User: The target is an HdeA/HdeB family protein from bacteria.
Target sequence: MKSKILTGLLLAAISLPAYTATVRMMGAGNVTCKEWTQLRTSMEYFSVGNWVLGFLSSTAWNTGKDILSAKKADTLFGAVDEFCSKETDQSIADAAVELADQLLDKASTQ
Starting binder sequence: NPPPSSLGGYLEVEYEIPKEDALKLQLFLITVTLLAIEEVEKNGGSEEEEKKAVKIILAAFEIVEKEMRKLRRKYRKPKRKN

Structure prediction before any mutation:
């Protein structure tokens, strides 16, 4: 095989994927979905909401995909609301990970 | 009543995907890659055939990334520590 790019892709394919990991997340992401839903009925959710926006911004930065293009914060908070209505005992970090994955999936399908 | 956020508090997000599930995705990726490379070699190794193979292989990588994200969510164990 003479192609440098095909050789590189084959080497990447035979690298073992990470199947175990522990990732530390700091800050307001430890807020539960139950607490988020309560905070949403007042103006007290902004600190937690900003944490979510920071998480998503970092995702865009690190992947190079502009997943937040033309998105409004209210739309993103609505997506967190939807996740939390189904997963009340999970955390805002869980919601942010799910939302990031959904936005990355949409960026892939055009 | 909103919970207090503490400076230095953190959440550990942990996942442990069953090794068989991860290896099946890796095998799929390797198989698609080898078949695409084989097809290029069968068709004379032209630049056009190479571009087709790259597109196929990258599509397989994208499928695997999507499936790995689903598995990481399925096998997550969120932990809270302050």
């Amino acid at each position: 095989m003479k192609s440098k790019i095909l050789t590189g892709l084959l080497l990447a394919a035979i690298s073992l994927p990470a199947y175990t990991a522990t990732v530390r997340m700091m800050g307001a992401g430890n807020v539960t979905c139950k607490e988020w839903t309560q905070l949403r009925t007042s103006m007290e959710y902004f600190s937690v909401g900003n944490w979510v926006l920071g998480f998503l911004s970092s995702t865009a930065w690190n992947t190079g995909k502009d997943i937040l293009s033309a998105k409004k914060a209210d739309t993103l908070f609505g997506a967190v609301d939807e996740f939390c209505s189904k997963e009340t005992d999970q955390s805002i970090a869980d919601a942010a990970v799910e939302l990031a994955d959904q936005l990355l999936d949409k960026a892939s399908t055009q | 009543n909103p919970p207090p956020s503490s400076l230095g508090g953190y959440l550990e997000v942990e996942y442990e995907i069953p090794k068989e599930d991860a290896l099946k995705l890796q095998l799929f990726l390797i198989t698609v890659t080898l078949l695409a490379i084989e097809e290029v070699e069968k068709n004379g190794g032209s630049e056009e055939e190479e571009k087709k193979a790259v597109k196929i292989i990258l599509a397989a990588f994208e499928i695997v990334e999507k499936e790995m994200r689903k598995l990481r969510r399925k096998y997550r164990k969120p932990k809270r520590k302050n």
Every structure and outcome we discuss is a model's computed view of the interface, not a laboratory result. The first trial is R73I + R76K. On the binder's helix 2, Arg73 lies against the target's Glu98 and forms salt bridges with Glu98 and Asp101. On strand 2, Arg76 forms one with Asp94. Is this variant predicted to bind better or worse than the starting design?

Model: Worse; predicted binding drops, and the starting design remains the best design so far. The model finds no dependable placement for the variant, so there are no new contacts to read. The pair removes one positive charge facing acidic residues, which may contribute, but the two mutations aren't separated.

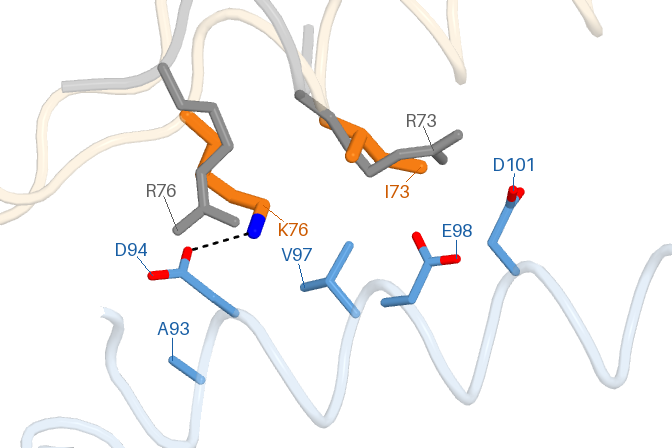
Close-up of R73I + R76K, with the old side chains gray, the new ones orange, and the target's Ala93, Asp94, Val97, Glu98 and Asp101 blue. Throughout, dashed lines are the polar contacts of just the one model drawn; the description keeps to bonds found in a majority of the models.

User: Next, E14T + K19E + L23R + K66R. Glu14 on strand 1 only grazes the target's Ala21 and Thr22. On helix 1, Lys19 rests against Tyr19 and Leu23 brushes Leu16. On helix 2, Lys66 sits against Asp105. Where does this variant stand?

Model: It is predicted to be ahead, and it becomes the best design so far. Thr14 now hydrogen-bonds to Thr22 and lies against it, and Glu19 gains a hydrogen bond to Tyr19. Arg23 still just brushes Leu16, and Arg66 stays against Asp105. Better polar matching at 14 and 19 may help, though four mutations share the credit.

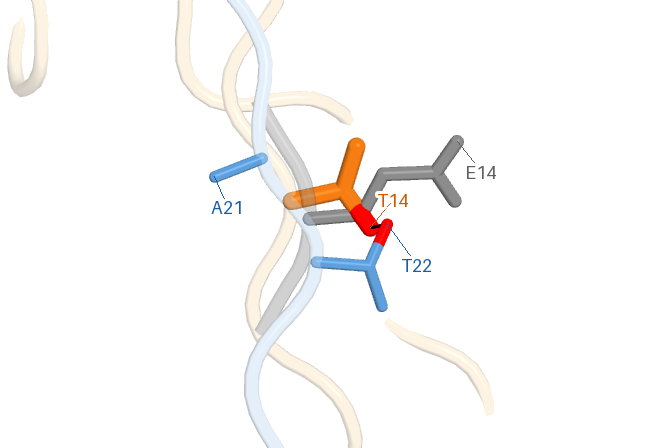
Close-up of E14T beside the target's Ala21 and Thr22.

User: Now T14E alone, which restores the original residue. Thr14 hydrogen-bonds to the target's Thr22 and rests against it. How does predicted affinity change?

Model: Predicted affinity falls, so Thr14 stays. Glu14 merely grazes Ala21 and Thr22. A longer, charged side chain probably suits this small polar neighbor less well. Because this mutation is tested alone, it also suggests that Thr14 contributes to the previous gain.

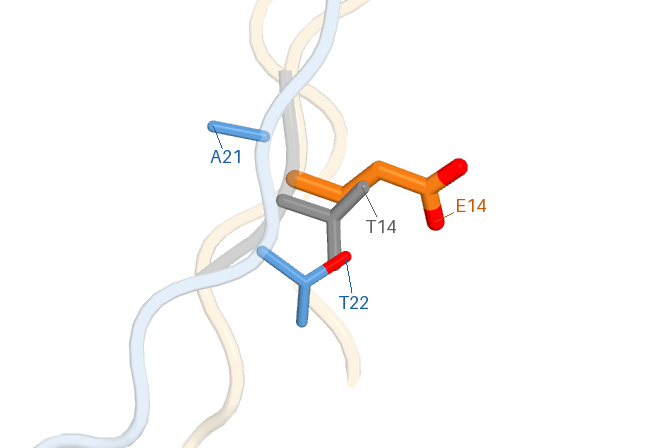
Close-up of T14E beside the target's Ala21 and Thr22.

User: What about P3N + T14E + E16D + R66K? Pro3, in the N-terminal loop, has no steady target contact. Thr14 has its bond to the target's Thr22, Glu16 on strand 1 grazes Tyr19 and Thr20, and Arg66 lies against Asp105. Does this make a weaker binder?

Model: Yes, a weaker one by prediction, and the best design so far is unchanged. Asn3 still finds no partner, Glu14 again only grazes Ala21 and Thr22, and Lys66 just skims Asp105 and Thr109. Asp16 does gain a hydrogen bond to Thr20. T14E is unfavorable alone, so it may account for part of the loss; the other three can't be judged separately.

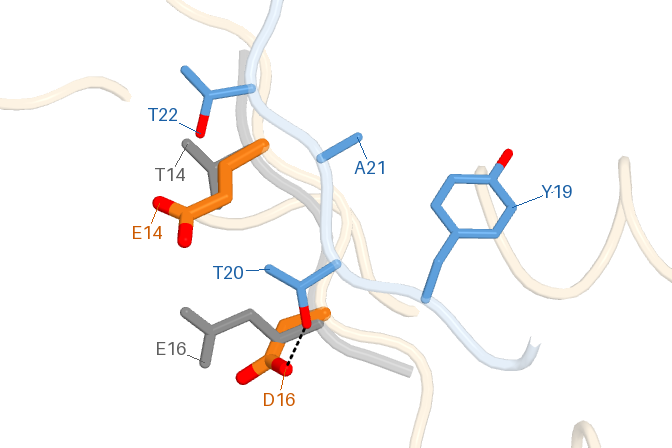
Close-up of T14E + E16D beside the target's Tyr19, Thr20, Ala21 and Thr22.

User: Try Y10L + L11S + E12R + I30V. On strand 1, Tyr10 covers the target's Arg24 and Met26, Leu11 pairs backbone to backbone with Met25 and touches Asn30, and Glu12 sits against Thr22. Ile30 on helix 1 rests on Ala13 and Ile14. Does the set make the binder stickier?

Model: No, it is predicted to be about equally sticky, so the set isn't adopted. Leu10 keeps Met26 but loses Arg24. Ser11 keeps the backbone pairing and the Asn30 contact, and Val30 keeps both of its neighbors. Arg12 touches Thr22 but also sits near Arg24, a like charge. Most of the old contacts survive, which may explain the tie.

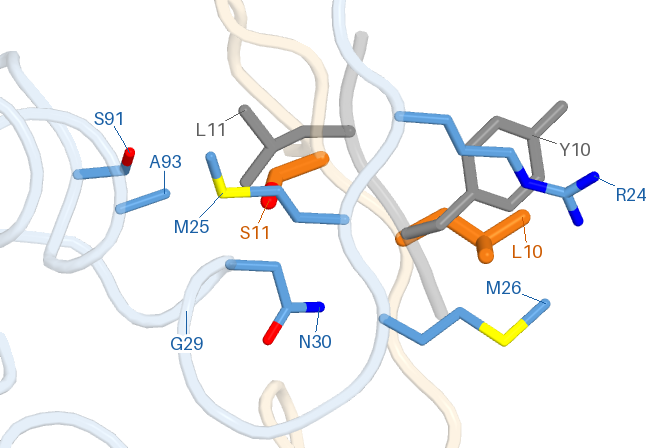
Close-up of Y10L + L11S beside the target's Arg24, Met25, Met26, Gly29, Asn30, Ser91 and Ala93.

User: S5D comes next. Ser5 is in the N-terminal loop, with no steady contact to the target. Better or worse?

Model: Neither; predicted binding is about the same, and Ser5 stays. Asp5 finds no steady partner either, so the added negative charge probably has little to act on.

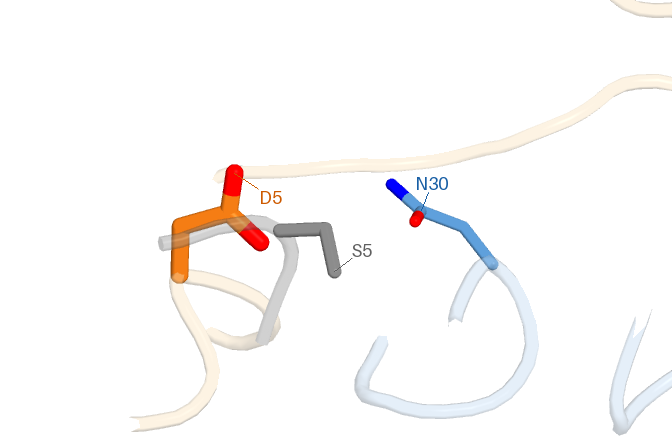
Close-up of S5D near the target's Asn30, with the old binder laid onto the new pose.

User: Then T14S + K81S. Thr14 bonds to the target's Thr22 and lies against it, while Lys81, near the end of strand 2, has no steady target contact. Where does this variant stand?

Model: Level with the best design so far, by prediction, so neither mutation is carried forward. Ser14 loses the hydrogen bond but still rests against Thr22, and Ser81 remains without a partner. Serine is also small and polar, which may be why it is tolerated at 14.

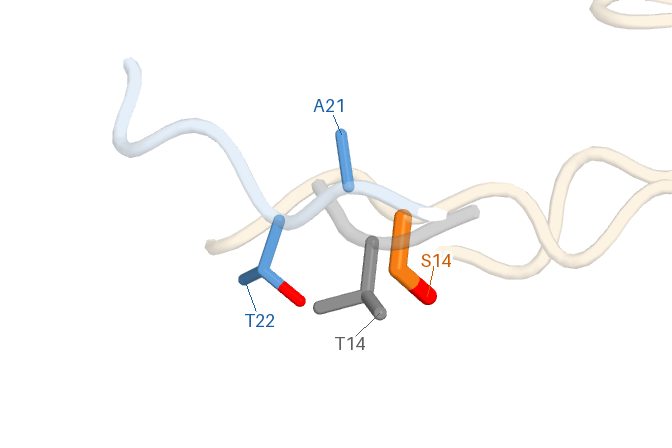
Close-up of T14S beside the target's Ala21 and Thr22.

User: Now P78T. Pro78 is on strand 2 and makes no steady contact with the target. What happens to predicted affinity?

Model: Predicted affinity rises, and P78T joins the best design so far. Thr78 forms a hydrogen bond to the target's Asp94, and nearby Arg80 regains one to the backbone of Asn30. Threonine's hydroxyl offers a polar partner that proline's side chain lacks, a likely reason for the gain.

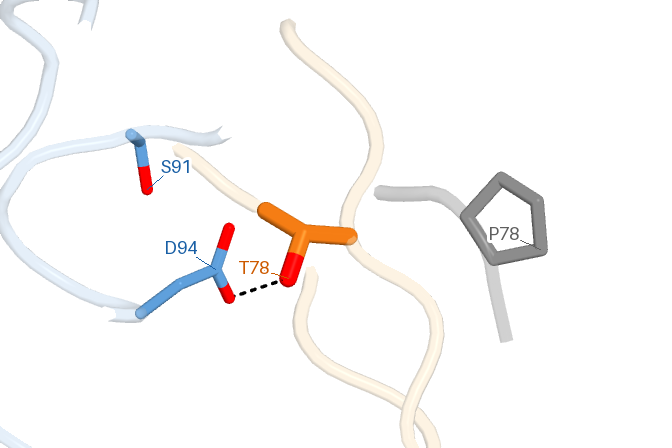
Close-up of P78T beside the target's Ser91 and Asp94, with the old binder laid onto the new pose.

User: Building on that, R76K + T78Y. Arg76 has a salt bridge with the target's Asp94, and Thr78 hydrogen-bonds to the same residue. Is this a weaker binder?

Model: Yes, weaker by prediction, so Arg76 and Thr78 stay. Yet Lys76 keeps the salt bridge, and Tyr78 keeps the hydrogen bond while also covering Ala93 and Asp94. The contacts don't explain the loss, and the trial can't assign it to either mutation.

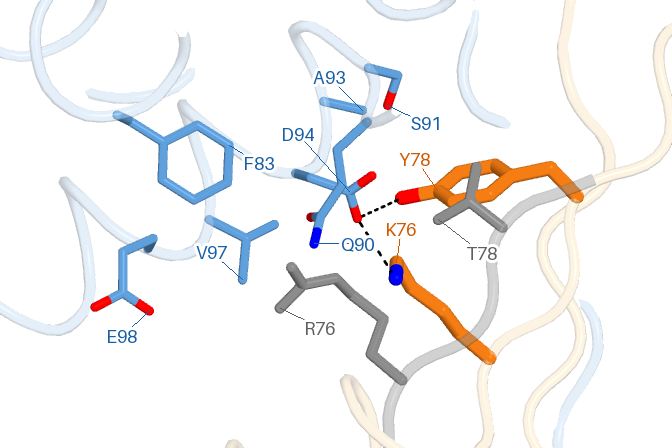
Close-up of R76K + T78Y beside the target's Phe83, Gln90, Ser91, Ala93, Asp94, Val97 and Glu98.

User: Next is F28Y + R76K. Phe28, on helix 1, has no steady target contact, and Arg76 has its salt bridge with the target's Asp94. Does the pair make the binder stickier?

Model: Yes, stickier by prediction, and both mutations enter the best design so far. Tyr28 still makes no steady contact, Lys76 retains the salt bridge, and neighboring Arg73 now also reaches Val97. Lysine preserves the charge that Asp94 can pair with, but the contacts don't show why the pair improves on its predecessor.

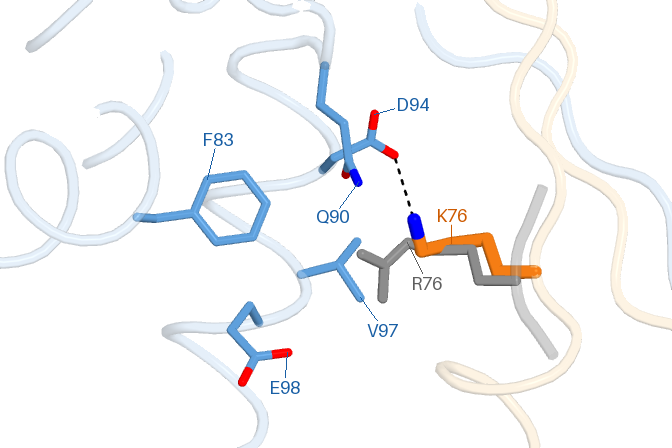
Close-up of R76K beside the target's Phe83, Gln90, Asp94, Val97 and Glu98.

User: How about E16N + R73I? Glu16 rests against the target's Thr20. Arg73 touches Val97, Glu98 and Asp101, with salt bridges to the two acids. Better or worse?

Model: Neither; predicted binding is about the same, and the best design so far stands. Asn16 still meets Thr20. Ile73 keeps Val97 and Asp101 but gives up both salt bridges, while the binder's Lys70 picks up one with Asp101. That replacement charge contact may offset some of what Arg73 loses.

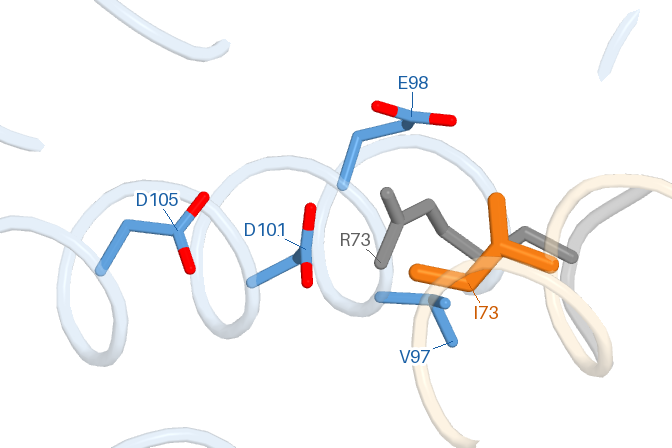
Close-up of R73I beside the target's Val97, Glu98, Asp101 and Asp105.

User: Then Y10D + R66N + R69L + K76R. Tyr10 hydrogen-bonds to the target's Arg24 and covers Arg24 and Met26. On helix 2, Arg66 lies against Asp105, while Arg69 has a salt bridge with Asp105 and touches Asp101 and Leu104. Lys76 pairs with Asp94. Where does this leave the design?

Model: Far behind the best design so far, by prediction, so none is kept. Asp10 gains a salt bridge with Arg24 but loses Met26. Arg76 holds Asp94 and adds Glu98, whereas Asn66 and Leu69 have no steady target contact. Losing two positive charges near Asp105 is a plausible cause, though the four changes aren't separated.

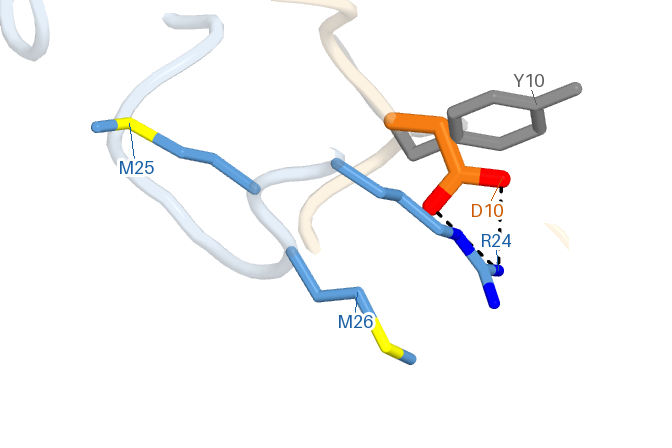
Close-up of Y10D beside the target's Arg24, Met25 and Met26.

User: E16N on its own, then. Glu16 sits on strand 1 against the target's Thr20. How does predicted affinity respond?

Model: Predicted affinity holds steady, and Glu16 stays. Asn16 rests against Thr20 just as before, so a negative charge seems unnecessary here.

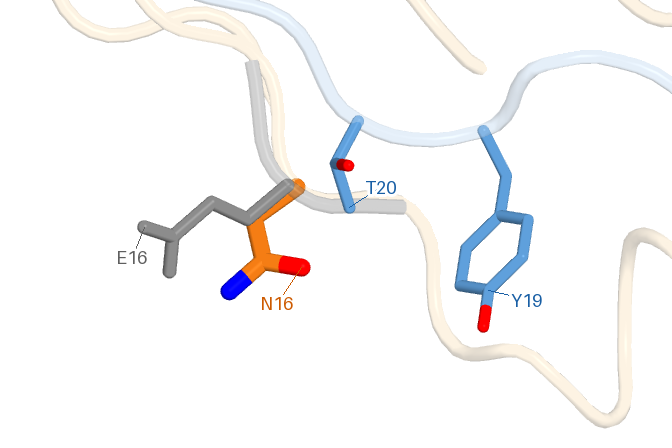
Close-up of E16N beside the target's Tyr19 and Thr20.

User: Now Y10W + E12V + I30F + R80T. Tyr10 bonds to the target's Arg24 and covers Met26, Glu12 touches Thr22, Ile30 rests on Ala13 and Ile14, and Arg80 on strand 2 hydrogen-bonds to the backbone of Asn30. Is the result a weaker binder?

Model: Yes, weaker by prediction, and the best design so far is unchanged. Trp10 still covers Arg24 and Met26 but loses the hydrogen bond. Val12 only skims the target strand, Phe30 swaps Ala13 for Leu10, and Thr80 has no steady contact. Lost polar contacts at 10 and 80 may matter, but the mutations can't be ranked.

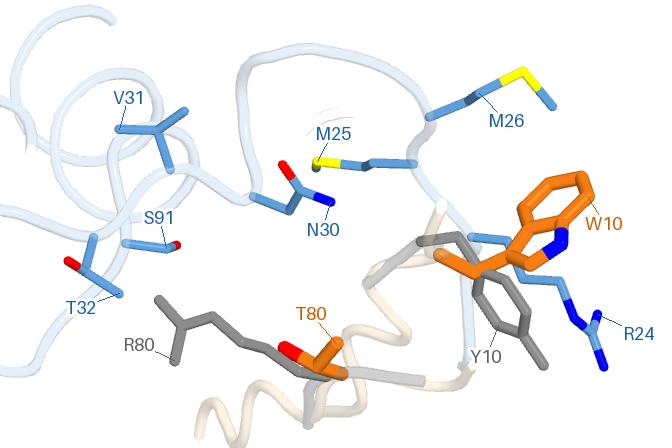
Close-up of Y10W + R80T beside the target's Arg24, Met25, Met26, Asn30, Val31, Thr32 and Ser91.

User: K76Q is a single mutation. Lys76 has the salt bridge with the target's Asp94. Does glutamine make the binder stickier?

Model: No, much less sticky by prediction, so Lys76 stays. Gln76 still hydrogen-bonds to Asp94, but it is neutral. The large drop suggests that a positive charge matters beside this acidic residue.

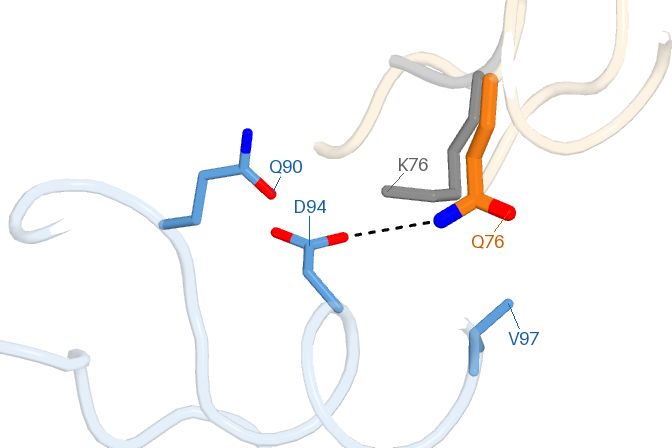
Close-up of K76Q beside the target's Gln90, Asp94 and Val97.

User: What of G9H + R66K? Gly9, in the loop before strand 1, lightly touches the target's Asn30, and Arg66 lies against Asp105. Better or worse?

Model: Much worse by prediction, and neither is kept. The model again gives no dependable placement, so the contacts can't explain the drop. Histidine is far bulkier than glycine, while lysine keeps arginine's charge, so position 9 is the likelier trouble spot, though this remains untested alone.

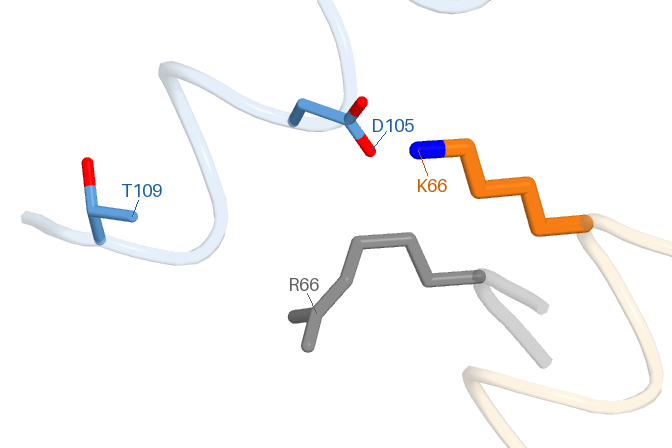
Close-up of R66K beside the target's Asp105 and Thr109.

User: Next, T14E + R66K + K76R + T78P, which restores four starting residues. Thr14 bonds to the target's Thr22, Arg66 meets Asp105, and Lys76 and Thr78 both engage Asp94. Where does it stand?

Model: Far behind the best design so far, by prediction, which therefore remains. Glu14 only grazes Ala21 and Thr22, and Pro78 barely reaches Asp94. Lys66 and Arg76 keep their acidic partners. The lost polar contacts at 14 and 78 are the likelier causes, in keeping with the single mutations tried there.

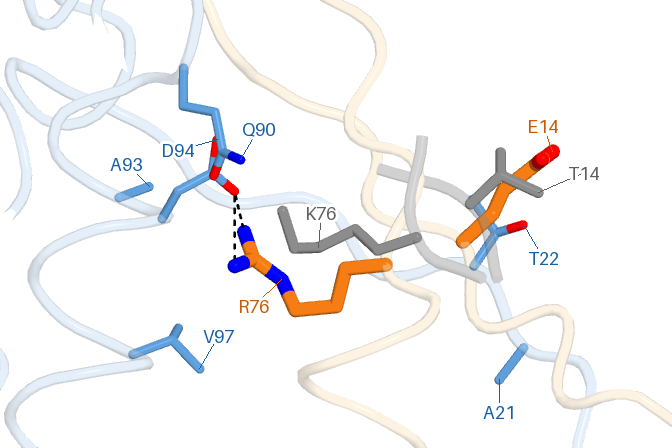
Close-up of T14E + K76R beside the target's Ala21, Thr22, Gln90, Ala93, Asp94 and Val97.

User: Then L29M + E50R. Leu29 on helix 1 rests on the target's Ala13. Glu50 on helix 2 hydrogen-bonds to Ser3 and lies against Ile5 and Leu6. What is the change in predicted affinity?

Model: Predicted affinity falls, so Leu29 and Glu50 stay. Met29 still covers Ala13, but Arg50 keeps only Leu6, losing Ser3 and Ile5. That makes position 50 the more likely source, without proving it.

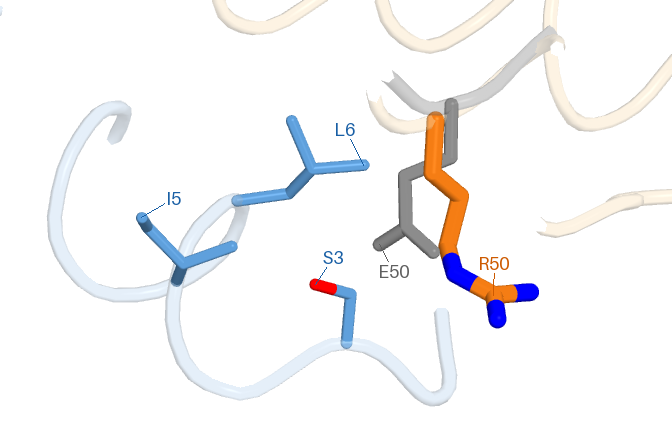
Close-up of E50R beside the target's Ser3, Ile5 and Leu6.

User: And T14V + E16Q + E50L + R73V? Thr14 bonds to the target's Thr22, Glu16 touches Thr20, Glu50 bonds to Ser3, and Arg73 has salt bridges with Glu98 and Asp101. Is this a weaker binder?

Model: Yes, weaker by prediction, and the best design so far stands. Val14 touches Thr22 and Leu50 touches Ser3 and Leu6, both without the hydrogen bonds. Gln16 keeps Thr20, while Val73 keeps Val97 and Asp101 but no salt bridge. Swapping polar or charged groups for greasy ones may cost more than it returns, though no single mutation can be blamed.

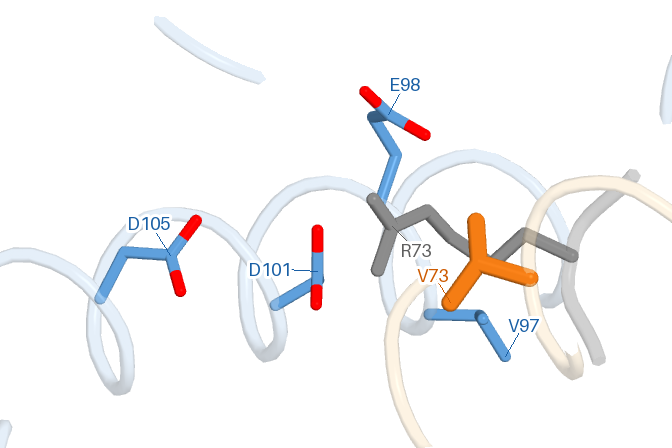
Close-up of R73V beside the target's Val97, Glu98, Asp101 and Asp105.

User: Which design ends up on top?

Model: The one reached with F28Y + R76K, which also carries E14T + K19E + L23R + K66R and P78T. It is predicted to be far better than the starting design.
Final binder sequence: NPPPSSLGGYLEVTYEIPEEDARKLQLYLITVTLLAIEEVEKNGGSEEEEKKAVKIILAAFEIVEREMRKLRRKYKKTKRKN

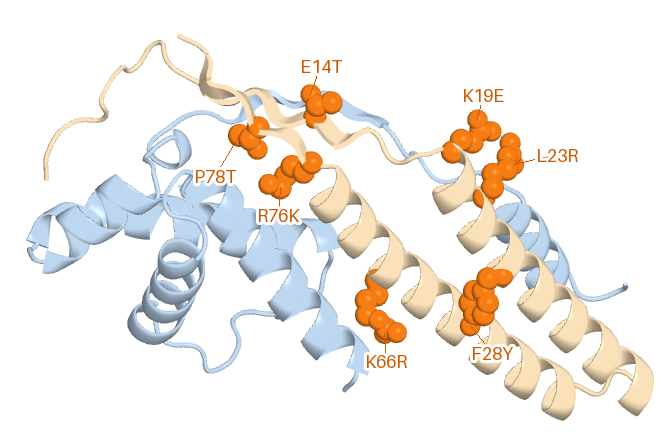
The whole final complex, with the target pale blue, the binder pale orange, and side chains that differ from the start shown as orange spheres.

User: So what does this target want from a binder?

Model: The predictions favor three things. First, a strand lined up with the target's Tyr19 to Met25: Leu11, Val13, Tyr15 and Ile17 pair through their backbones. Position 14 wants a small polar side chain; threonine or serine serves, while glutamate loses ground even alone. Position 16 is forgiving, since asparagine does as well as glutamate.

Second, greasy helix faces. Leu29, Ile30, Leu34 and Ile37 on helix 1, with Val54, Ile57 and Phe61 on helix 2, cover the target's hydrophobic helices. Most of these were never varied, so their importance is inferred from contacts. Glu50 adds a polar link to Ser3, and both trials replacing it fare worse, though always in company.

Third, positive charge toward the target's Asp94, Glu98, Asp101 and Asp105. Position 76 is the clearest case: keep a lysine or arginine there and avoid neutral glutamine. Arg66 and Arg69 appear useful, but their evidence comes from mixed trials. Arg73 is less certain, because isoleucine is tolerated there in one pairing. At 78, threonine is favored over proline for its bond to Asp94, and tyrosine has no support so far.

It also seems prudent to leave Gly9 small, and to test mutations singly wherever a group has left the cause unclear.